The target is the allergen Asp f 15.

Target sequence: MKFTIPATLGLMVSLSSAAAISGTVTLSYDPMFDNAGLSLTQVACSDGTNGLITKGFTTAGSLPNFPNIGGSFAVEGYNSANCGKCFKVTWPVLNKSIFVTSIDRATGFNVAKRAMDTLTNNQAEHLGRINVTYEPAKPSDCGFKA

Starting minibinder: VLSLEELLSPERREFYRKDLVKVYEYSDEEVEEFFEKVKEGKLTPVEQDILEQMIYVFERWKARQ

This is the structural model for those sequences.
């Protein structure tokens, strides 16, 4: 049998999805998002009209859903209209879900290691990257005021 | 692209067996059933995701050796 699905196949399918609908993408981790002291000047959702600094948050730890934060495909770059967008992210293998706050650019999701560990029963480092499903969630699901 | 022979080589089977038990909580019997399903092309979509994930983890591990 030939290897029929490369690790990046889910990413190719998910790139056609709009942020307002559900889909499948990759999720990985970056330990920078585990740092409560991470200045939001270091991420795409920094200042500007749509940025999180403009909304009164200064560090990753000041975000209400920390450490379930990271980059998402919905954030195209600096000051994206999708800054702060909340997604319900599910790993179908174990049927586990988290709510992720989008604060930076990523191809799929790139979240705190602790966030991926929650999805994977502490297997983030071993797994490295997984295929997840996502769907839009309310800002209140990520702890933002309605 | 991996042939079936390469996909199920002794080295890969041993690596996958450990993951199936440790990460996915398979019993020894379920592990043997999984490998038979691979050979027969009868994996469910979730089982196919598990296989693809274990292949990715194996390749990443090999690259670090």
């Amino acid at each position: 049998m030939k290897f029929t699905i490369p690790a990046t196949l889910g990413l190719m399918v998910s790139l056609s999805s709009a942020a307002a609908i559900s889909g499948t993408v990759t999720l990985s981790y970056d330990p920078m998002f585990d740092n409560a002291g991470l200045s939001l000047t270091q991420v795409a959702c920094s200042d500007g009209t749509n940025g999180l600094i403009t909304k009164g948050f200064t560090t990753a730890g000041s975000l209400p859903n920390f450490p379930n934060i990271g980059g998402s495909f919905a954030v195209e770059g600096y000051n994206s209209a999708n800054c702060g967008k909340c997604f319900k992210v599910t790993w179908p293998v174990l049927n586990k879900s988290i709510f992720v706050t989008s604060i930076d650019r990523a191809t799929g999701f790139n979240v705190a290691k602790r966030a991926m560990d929650t999805l994977t029963n502490n297997q983030a480092e071993h797994l490295g990257r997984i295929n997840v499903t996502y769907e839009p969630a309310k800002p209140s699901d990520c702890g933002f005021k309605a | 692209v991996l042939s079936l022979e390469e996909l199920l080589s002794p080295e890969r089977r041993e690596f996958y067996r450990k993951d199936l038990v440790k990460v996915y909580e398979y019993s020894d019997e379920e592990v043997e059933e999984f490998f038979e399903k691979v050979k027969e092309g009868k994996l469910t979509p979730v089982e196919q995701d598990i296989l693809e994930q274990m292949i990715y983890v194996f390749e990443r591990w090999k690259a670090r050796q």

All structures and effects on binding described here are computed predictions, and none was measured in a laboratory.

Q: Is Val46→Ile predicted to hurt the binder's binding?

A: No, it is predicted to help, and this variant becomes the reference, the best design so far and the basis for the next trial. In the binder's fourth helix, Val46 grazes the target's Val93, whereas isoleucine grazes the neighboring Pro92. An extra carbon may suit this nonpolar loop, though such light contacts explain little.

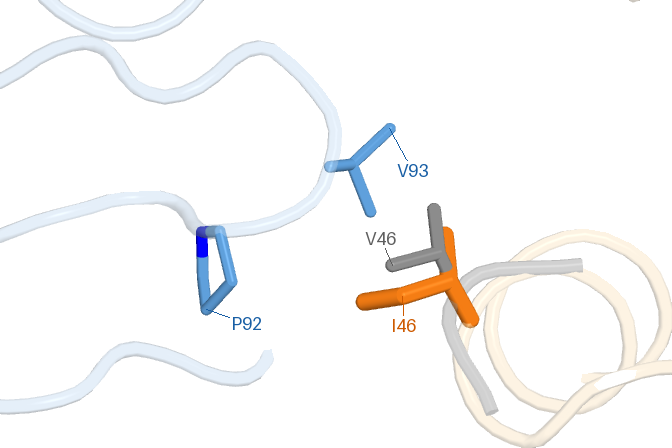
Val46→Ile near the target's Pro92 and Val93, with the old side chain in gray, the new one in orange and target residues in blue. Only one of the repeated predictions is pictured each time, with dashes for its possible hydrogen bonds; only those that persist from model to model count as bonds in the text.

Q: Does Glu25→Lys/Val57→Lys enhance predicted binding to the target?

A: No, it greatly reduces predicted binding, and no reliable pose emerges. In the reference, the binder's loop residue Glu25 only brushes the target's Asn121, while Val57, in the fourth helix, rests against the target's His126 and Leu127. A long, charged lysine plausibly suits that snug spot poorly, but this trial cannot separate the two mutations.

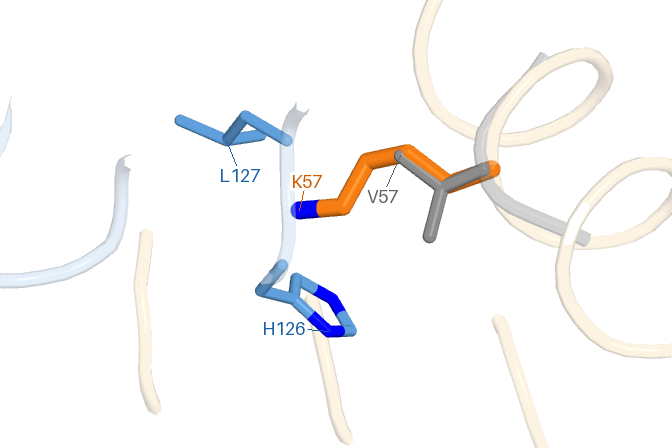
Val57→Lys laid onto the reference pose, beside the target's His126 and Leu127.

Q: How does Val23→Ile compare with the reference in predicted affinity?

A: It outperforms the reference in the prediction and is carried forward. Both valine and isoleucine, in the binder's second helix, lie against the target's Gln123. The partner is unchanged, so the gain may come from a slightly larger side chain filling the same space more fully.

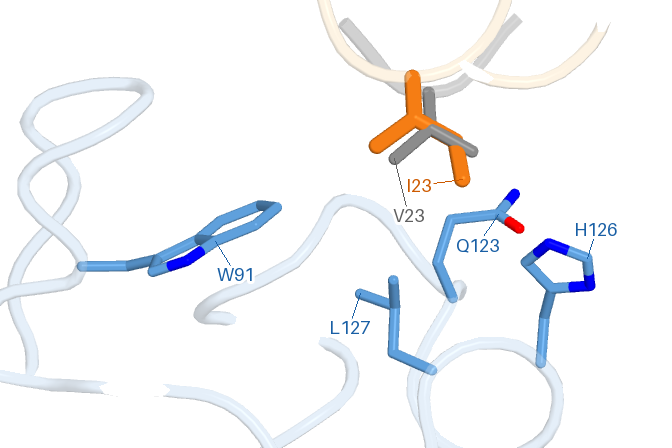
Val23→Ile with the target's Trp91, Gln123, His126 and Leu127.

Q: Which label fits the predicted effect of Arg60→His: beneficial, detrimental or neutral?

A: Detrimental, so arginine stays. From the binder's fourth helix, Arg60 hydrogen-bonds to the backbone of the target's Glu125 and His126. Histidine keeps no lasting contact, and the binder shifts position. Arginine's length and multiple hydrogen-bond donors probably let it reach backbone oxygens that the shorter histidine cannot.

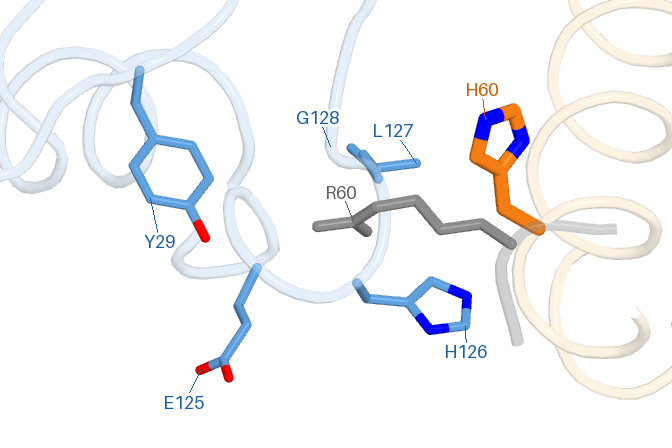
Arg60→His with the target's Tyr29, Glu125, His126, Leu127 and Gly128.

Q: Does Gln53→Arg make the modelled binder stickier?

A: No, it is predicted to be far less sticky, with no dependable placement on the target. Gln53, in the binder's fourth helix, hydrogen-bonds to the backbone of the target's Leu127 and Arg129 while nestling against Leu127 and Ile130. Its neutral amide can both donate and accept hydrogen bonds. Arginine is longer, charged and only a donor, so it probably cannot reproduce that fit.

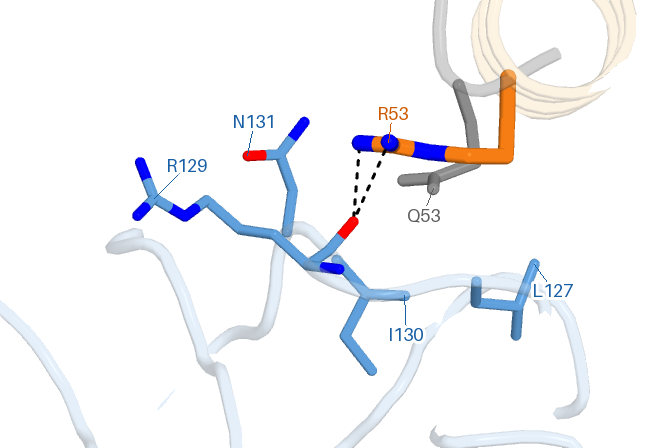
Gln53→Arg with the target's Leu127, Arg129, Ile130 and Asn131.

Q: Is Lys42→Glu/Asp49→Ser expected to hurt binding?

A: No, the pair is expected to help, and both mutations join the reference. Binder position 42, in a loop, has no persistent target contact with either residue. In the fourth helix, Asp49 hydrogen-bonds to the target's Asn131, whereas serine only skims the target's Val93. The binder's Gln53 also loses its bond to the Leu127 backbone. These losses do not explain the improvement, and neither mutation can be credited alone.

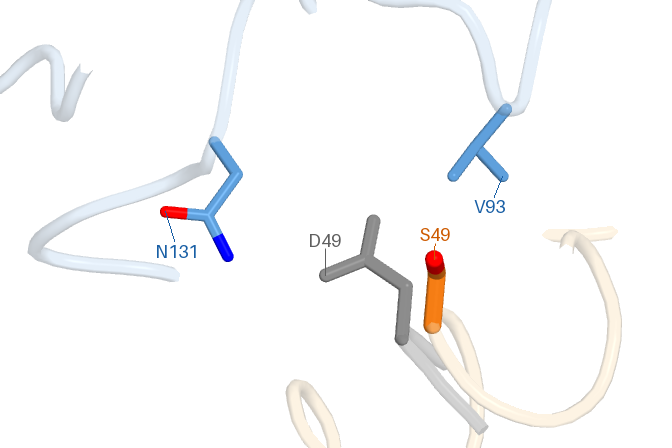
Asp49→Ser near the target's Val93 and Asn131.

Q: Does Asp19→Leu enhance modelled binding?

A: No, modelled binding drops sharply, and the complex has no trustworthy pose. Asp19, in the binder's second helix, both presses against the target's His126 and hydrogen-bonds to it. Leucine is similar in size but has no polar group, which suggests that covering this histidine is not enough.

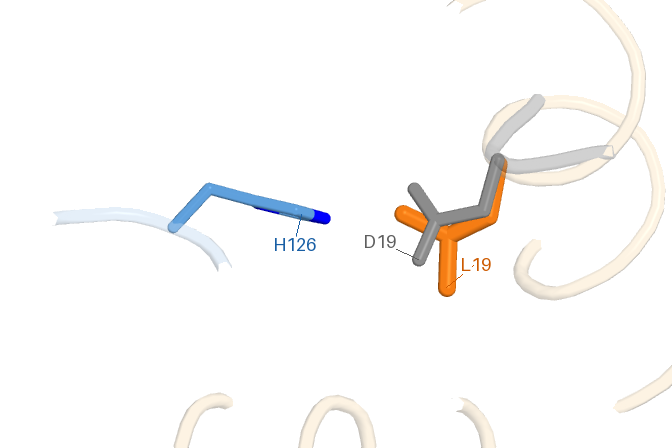
Asp19→Leu laid onto the reference pose, beside the target's His126.

Q: Where does Asp19→Ser stand against the reference in predicted affinity?

A: It is predicted to fall far short. Serine loses aspartate's hydrogen bond and hardly reaches the target's His126. The binder shifts, bringing its Ile23 against His126 and its Tyr56 against the target's Gly128, while its Gln53 regains the bond to the Leu127 backbone. These additions do not compensate, and a small hydroxyl appears to be a poor substitute for the carboxylate.

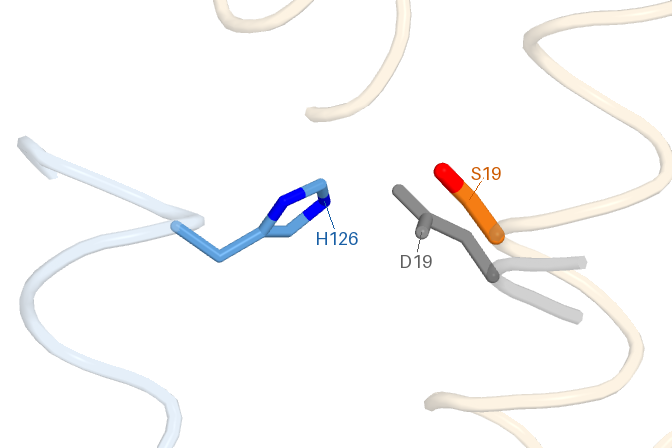
Asp19→Ser beside the target's His126.

Q: Is Tyr24→Glu predicted to be beneficial, detrimental or neutral?

A: Strongly detrimental in the prediction. Tyr24, in the binder's second helix, lies against the target's Trp91 and Val93, and glutamate retains only the Val93 contact. The likely cost is twofold: a broad aromatic surface disappears, and a charge arrives beside a hydrophobic patch.

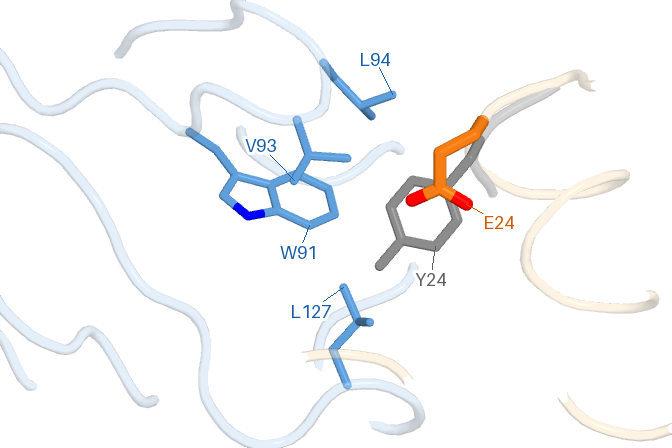
Tyr24→Glu with the target's Trp91, Val93, Leu94 and Leu127.

Q: Is Gln48→Glu/Ile55→Val expected to make the binder stickier?

A: No, it is expected to be about equally sticky, and the reference stands. Both positions belong to the binder's fourth helix, but neither engages the target consistently before or after mutation. That probably explains why an added charge and a trimmed side chain matter so little here.

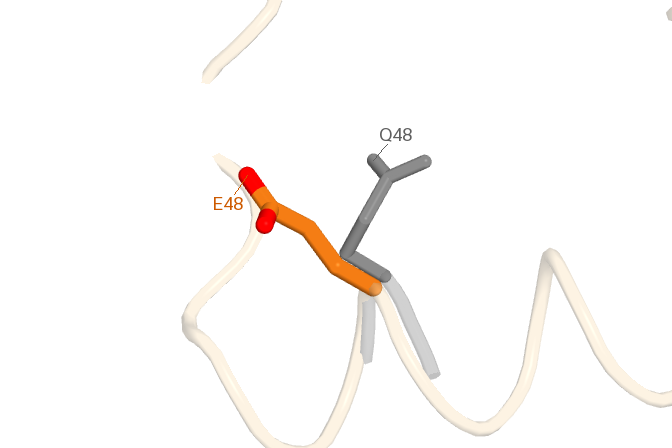
Gln48→Glu, with no target residue close enough to be drawn.

Q: Does Asp19→Glu/Val57→Gln hurt predicted binding?

A: Yes, it hurts predicted binding, and neither mutation is kept. The binder's Glu19 preserves the hydrogen bond to the target's His126 but loses aspartate's close packing. Gln57 still leans on the target's Leu127 and trades valine's packing on His126 for a bond to that residue's backbone.

Elsewhere, the binder's Lys22 meets His126, its Ile23 moves from the target's Gln123 to His126 and Leu127, and its Ile46 leaves the target's Pro92. Two longer side chains may disturb a close fit, but their individual effects are unresolved.

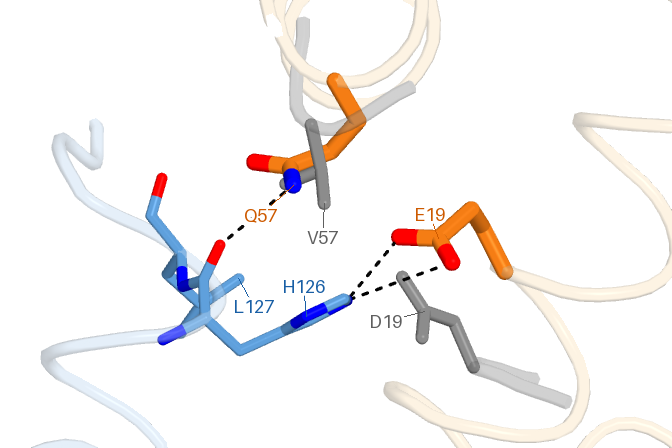
Asp19→Glu/Val57→Gln with the target's His126 and Leu127.

Q: Does Ile55→Val on its own enhance computed binding?

A: No, computed binding is essentially unaltered, so isoleucine remains. Neither side chain holds a contact with the target from this binder position. The result agrees with the earlier pairing and suggests that Gln48→Glu was not masking a sizeable effect.

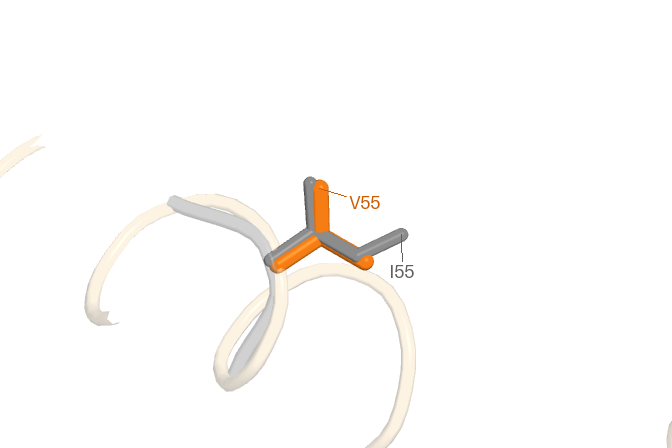
Ile55→Val, with no target residue near enough to be drawn.

Q: How does the predicted affinity of Phe15→Tyr compare with that of the reference?

A: It matches the reference closely in the prediction and is not adopted. Phe15, in the binder's second helix, just touches the target's His126, and tyrosine settles against it more fully. Either aromatic ring seems acceptable, and a fuller contact need not bring a gain.

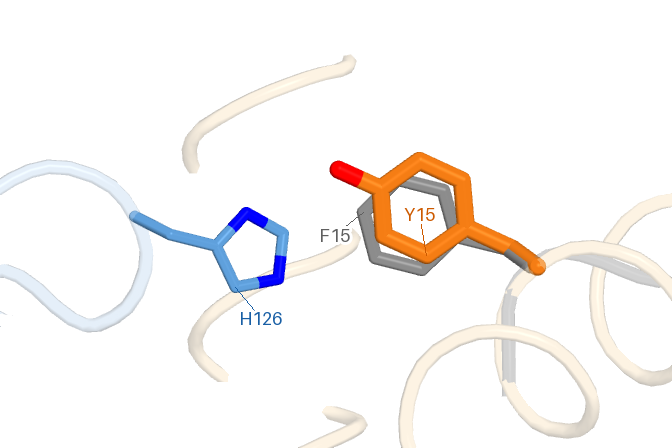
Phe15→Tyr beside the target's His126.

Q: Which label fits the modelled effect of Phe15→Tyr/Gln53→Trp: beneficial, detrimental or neutral?

A: Severely detrimental, with no convincing pose in the model. Since Phe15→Tyr alone changes little, tryptophan is the likely cause. In the reference, the binder's Gln53 fits against the target's Leu127 and Ile130 and hydrogen-bonds to the Arg129 backbone. A bulky, rigid indole probably cannot fit that space while making the same bond.

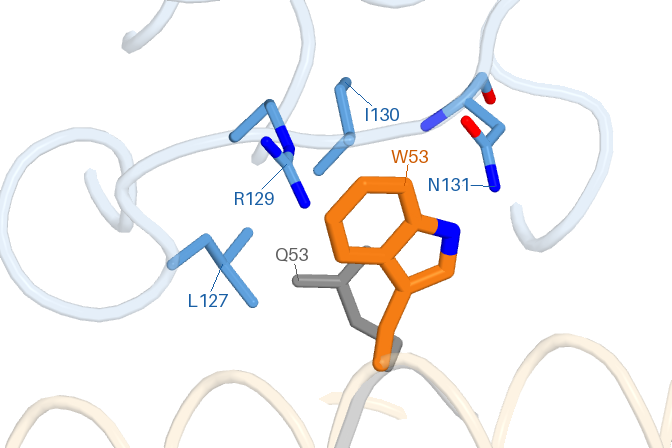
Gln53→Trp laid onto the reference pose, with the target's Leu127, Arg129, Ile130 and Asn131.

Q: Does Asp19→Gln make the binder stickier in the prediction?

A: No, it is predicted to be much less sticky, and its position on the target becomes uncertain. Glutamine can form hydrogen bonds, but it is longer than aspartate and uncharged. Leucine, serine and glutamine all fare very poorly at this binder position, while glutamate keeps the bond in a pair that loses less. Together they suggest that the target's His126 favors a carboxylate partner.

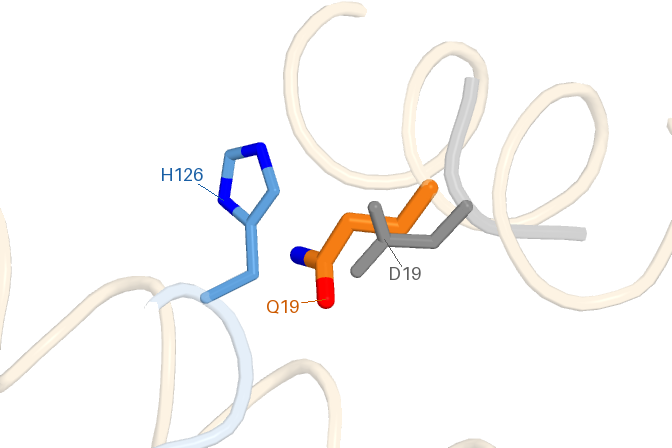
Asp19→Gln beside the target's His126.

Q: Is Gln53→Met predicted to hurt binding?

A: Yes, predicted binding suffers greatly. Methionine still lies against the target's Leu127 and Ile130 but cannot keep glutamine's hydrogen bond to the Arg129 backbone. New contacts do not rescue it: the binder's Phe15 settles on the target's His126, and its Ile23 meets Leu127 and forms a backbone hydrogen bond with the target's Asn121. Because methionine resembles glutamine in size, the missing amide is the likeliest explanation.

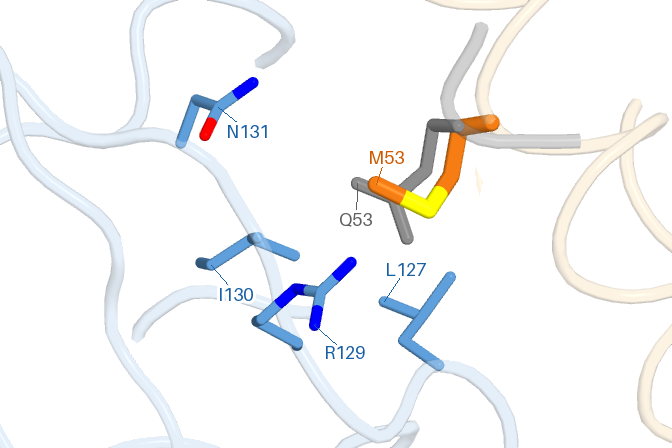
Gln53→Met with the target's Leu127, Arg129, Ile130 and Asn131.

Q: Does Val57→Phe enhance predicted binding?

A: No, it reduces predicted binding steeply and leaves no credible pose. The binder's compact Val57 sits against the target's His126 and Leu127, where a phenyl ring is probably too large despite being nonpolar. The losses with lysine and glutamine, each accompanied by another mutation, are also consistent with limited room.

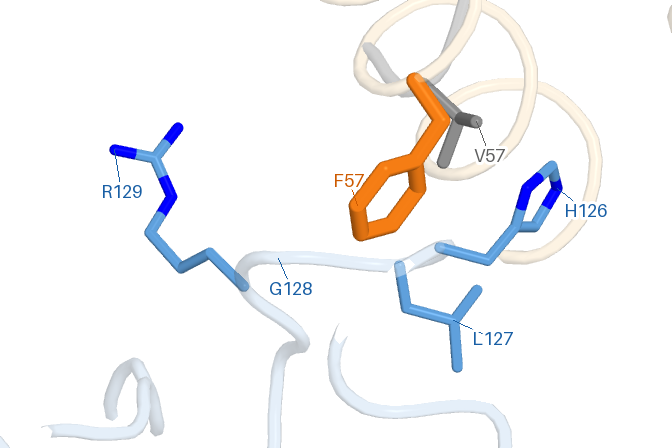
Val57→Phe laid onto the reference pose, with the target's His126, Leu127, Gly128 and Arg129.

The best design overall carries Val23→Ile/Lys42→Glu/Val46→Ile/Asp49→Ser. It is predicted to bind far better than the starting minibinder, and its interface is modelled with confidence.

Final sequence: VLSLEELLSPERREFYRKDLVKIYEYSDEEVEEFFEKVKEGELTPIEQSILEQMIYVFERWKARQ

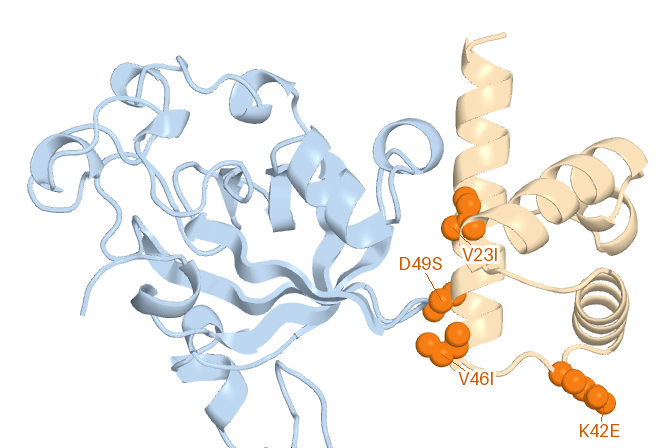
The whole final complex, with the target in pale blue, the binder in pale orange and the side chains that differ from the start as orange spheres.

The predictions favor a binder that meets the target's stretch from Glu125 to Ile130 with well-placed polar groups. That means aspartate at binder position 19 for His126, glutamine at 53 for the Arg129 backbone, and arginine at 60 for the backbone of Glu125 and His126. A compact valine at 57 fits against His126 and Leu127, and isoleucine is preferred to valine at 23, beside Gln123.

On the target's hydrophobic patch, the predictions favor the binder's aromatic Tyr24 against Trp91 and Val93, and its Ile46 against Pro92. The binder's Ile50 and Tyr56 also contact the target, at Val93 and Arg129 respectively, but are never varied. Binder Glu42 and Ser49 are supported only as a pair, while positions 15, 48 and 55 tolerate the modest changes tried.

The predictions weigh against removing the carboxylate at binder position 19, replacing the amide at 53, shortening the reach of 60, adding bulk at 57 or putting an acid at 24. New contacts elsewhere do not make up for losing the hydrogen bond at 19 or the one from 53 to the target's Arg129 backbone.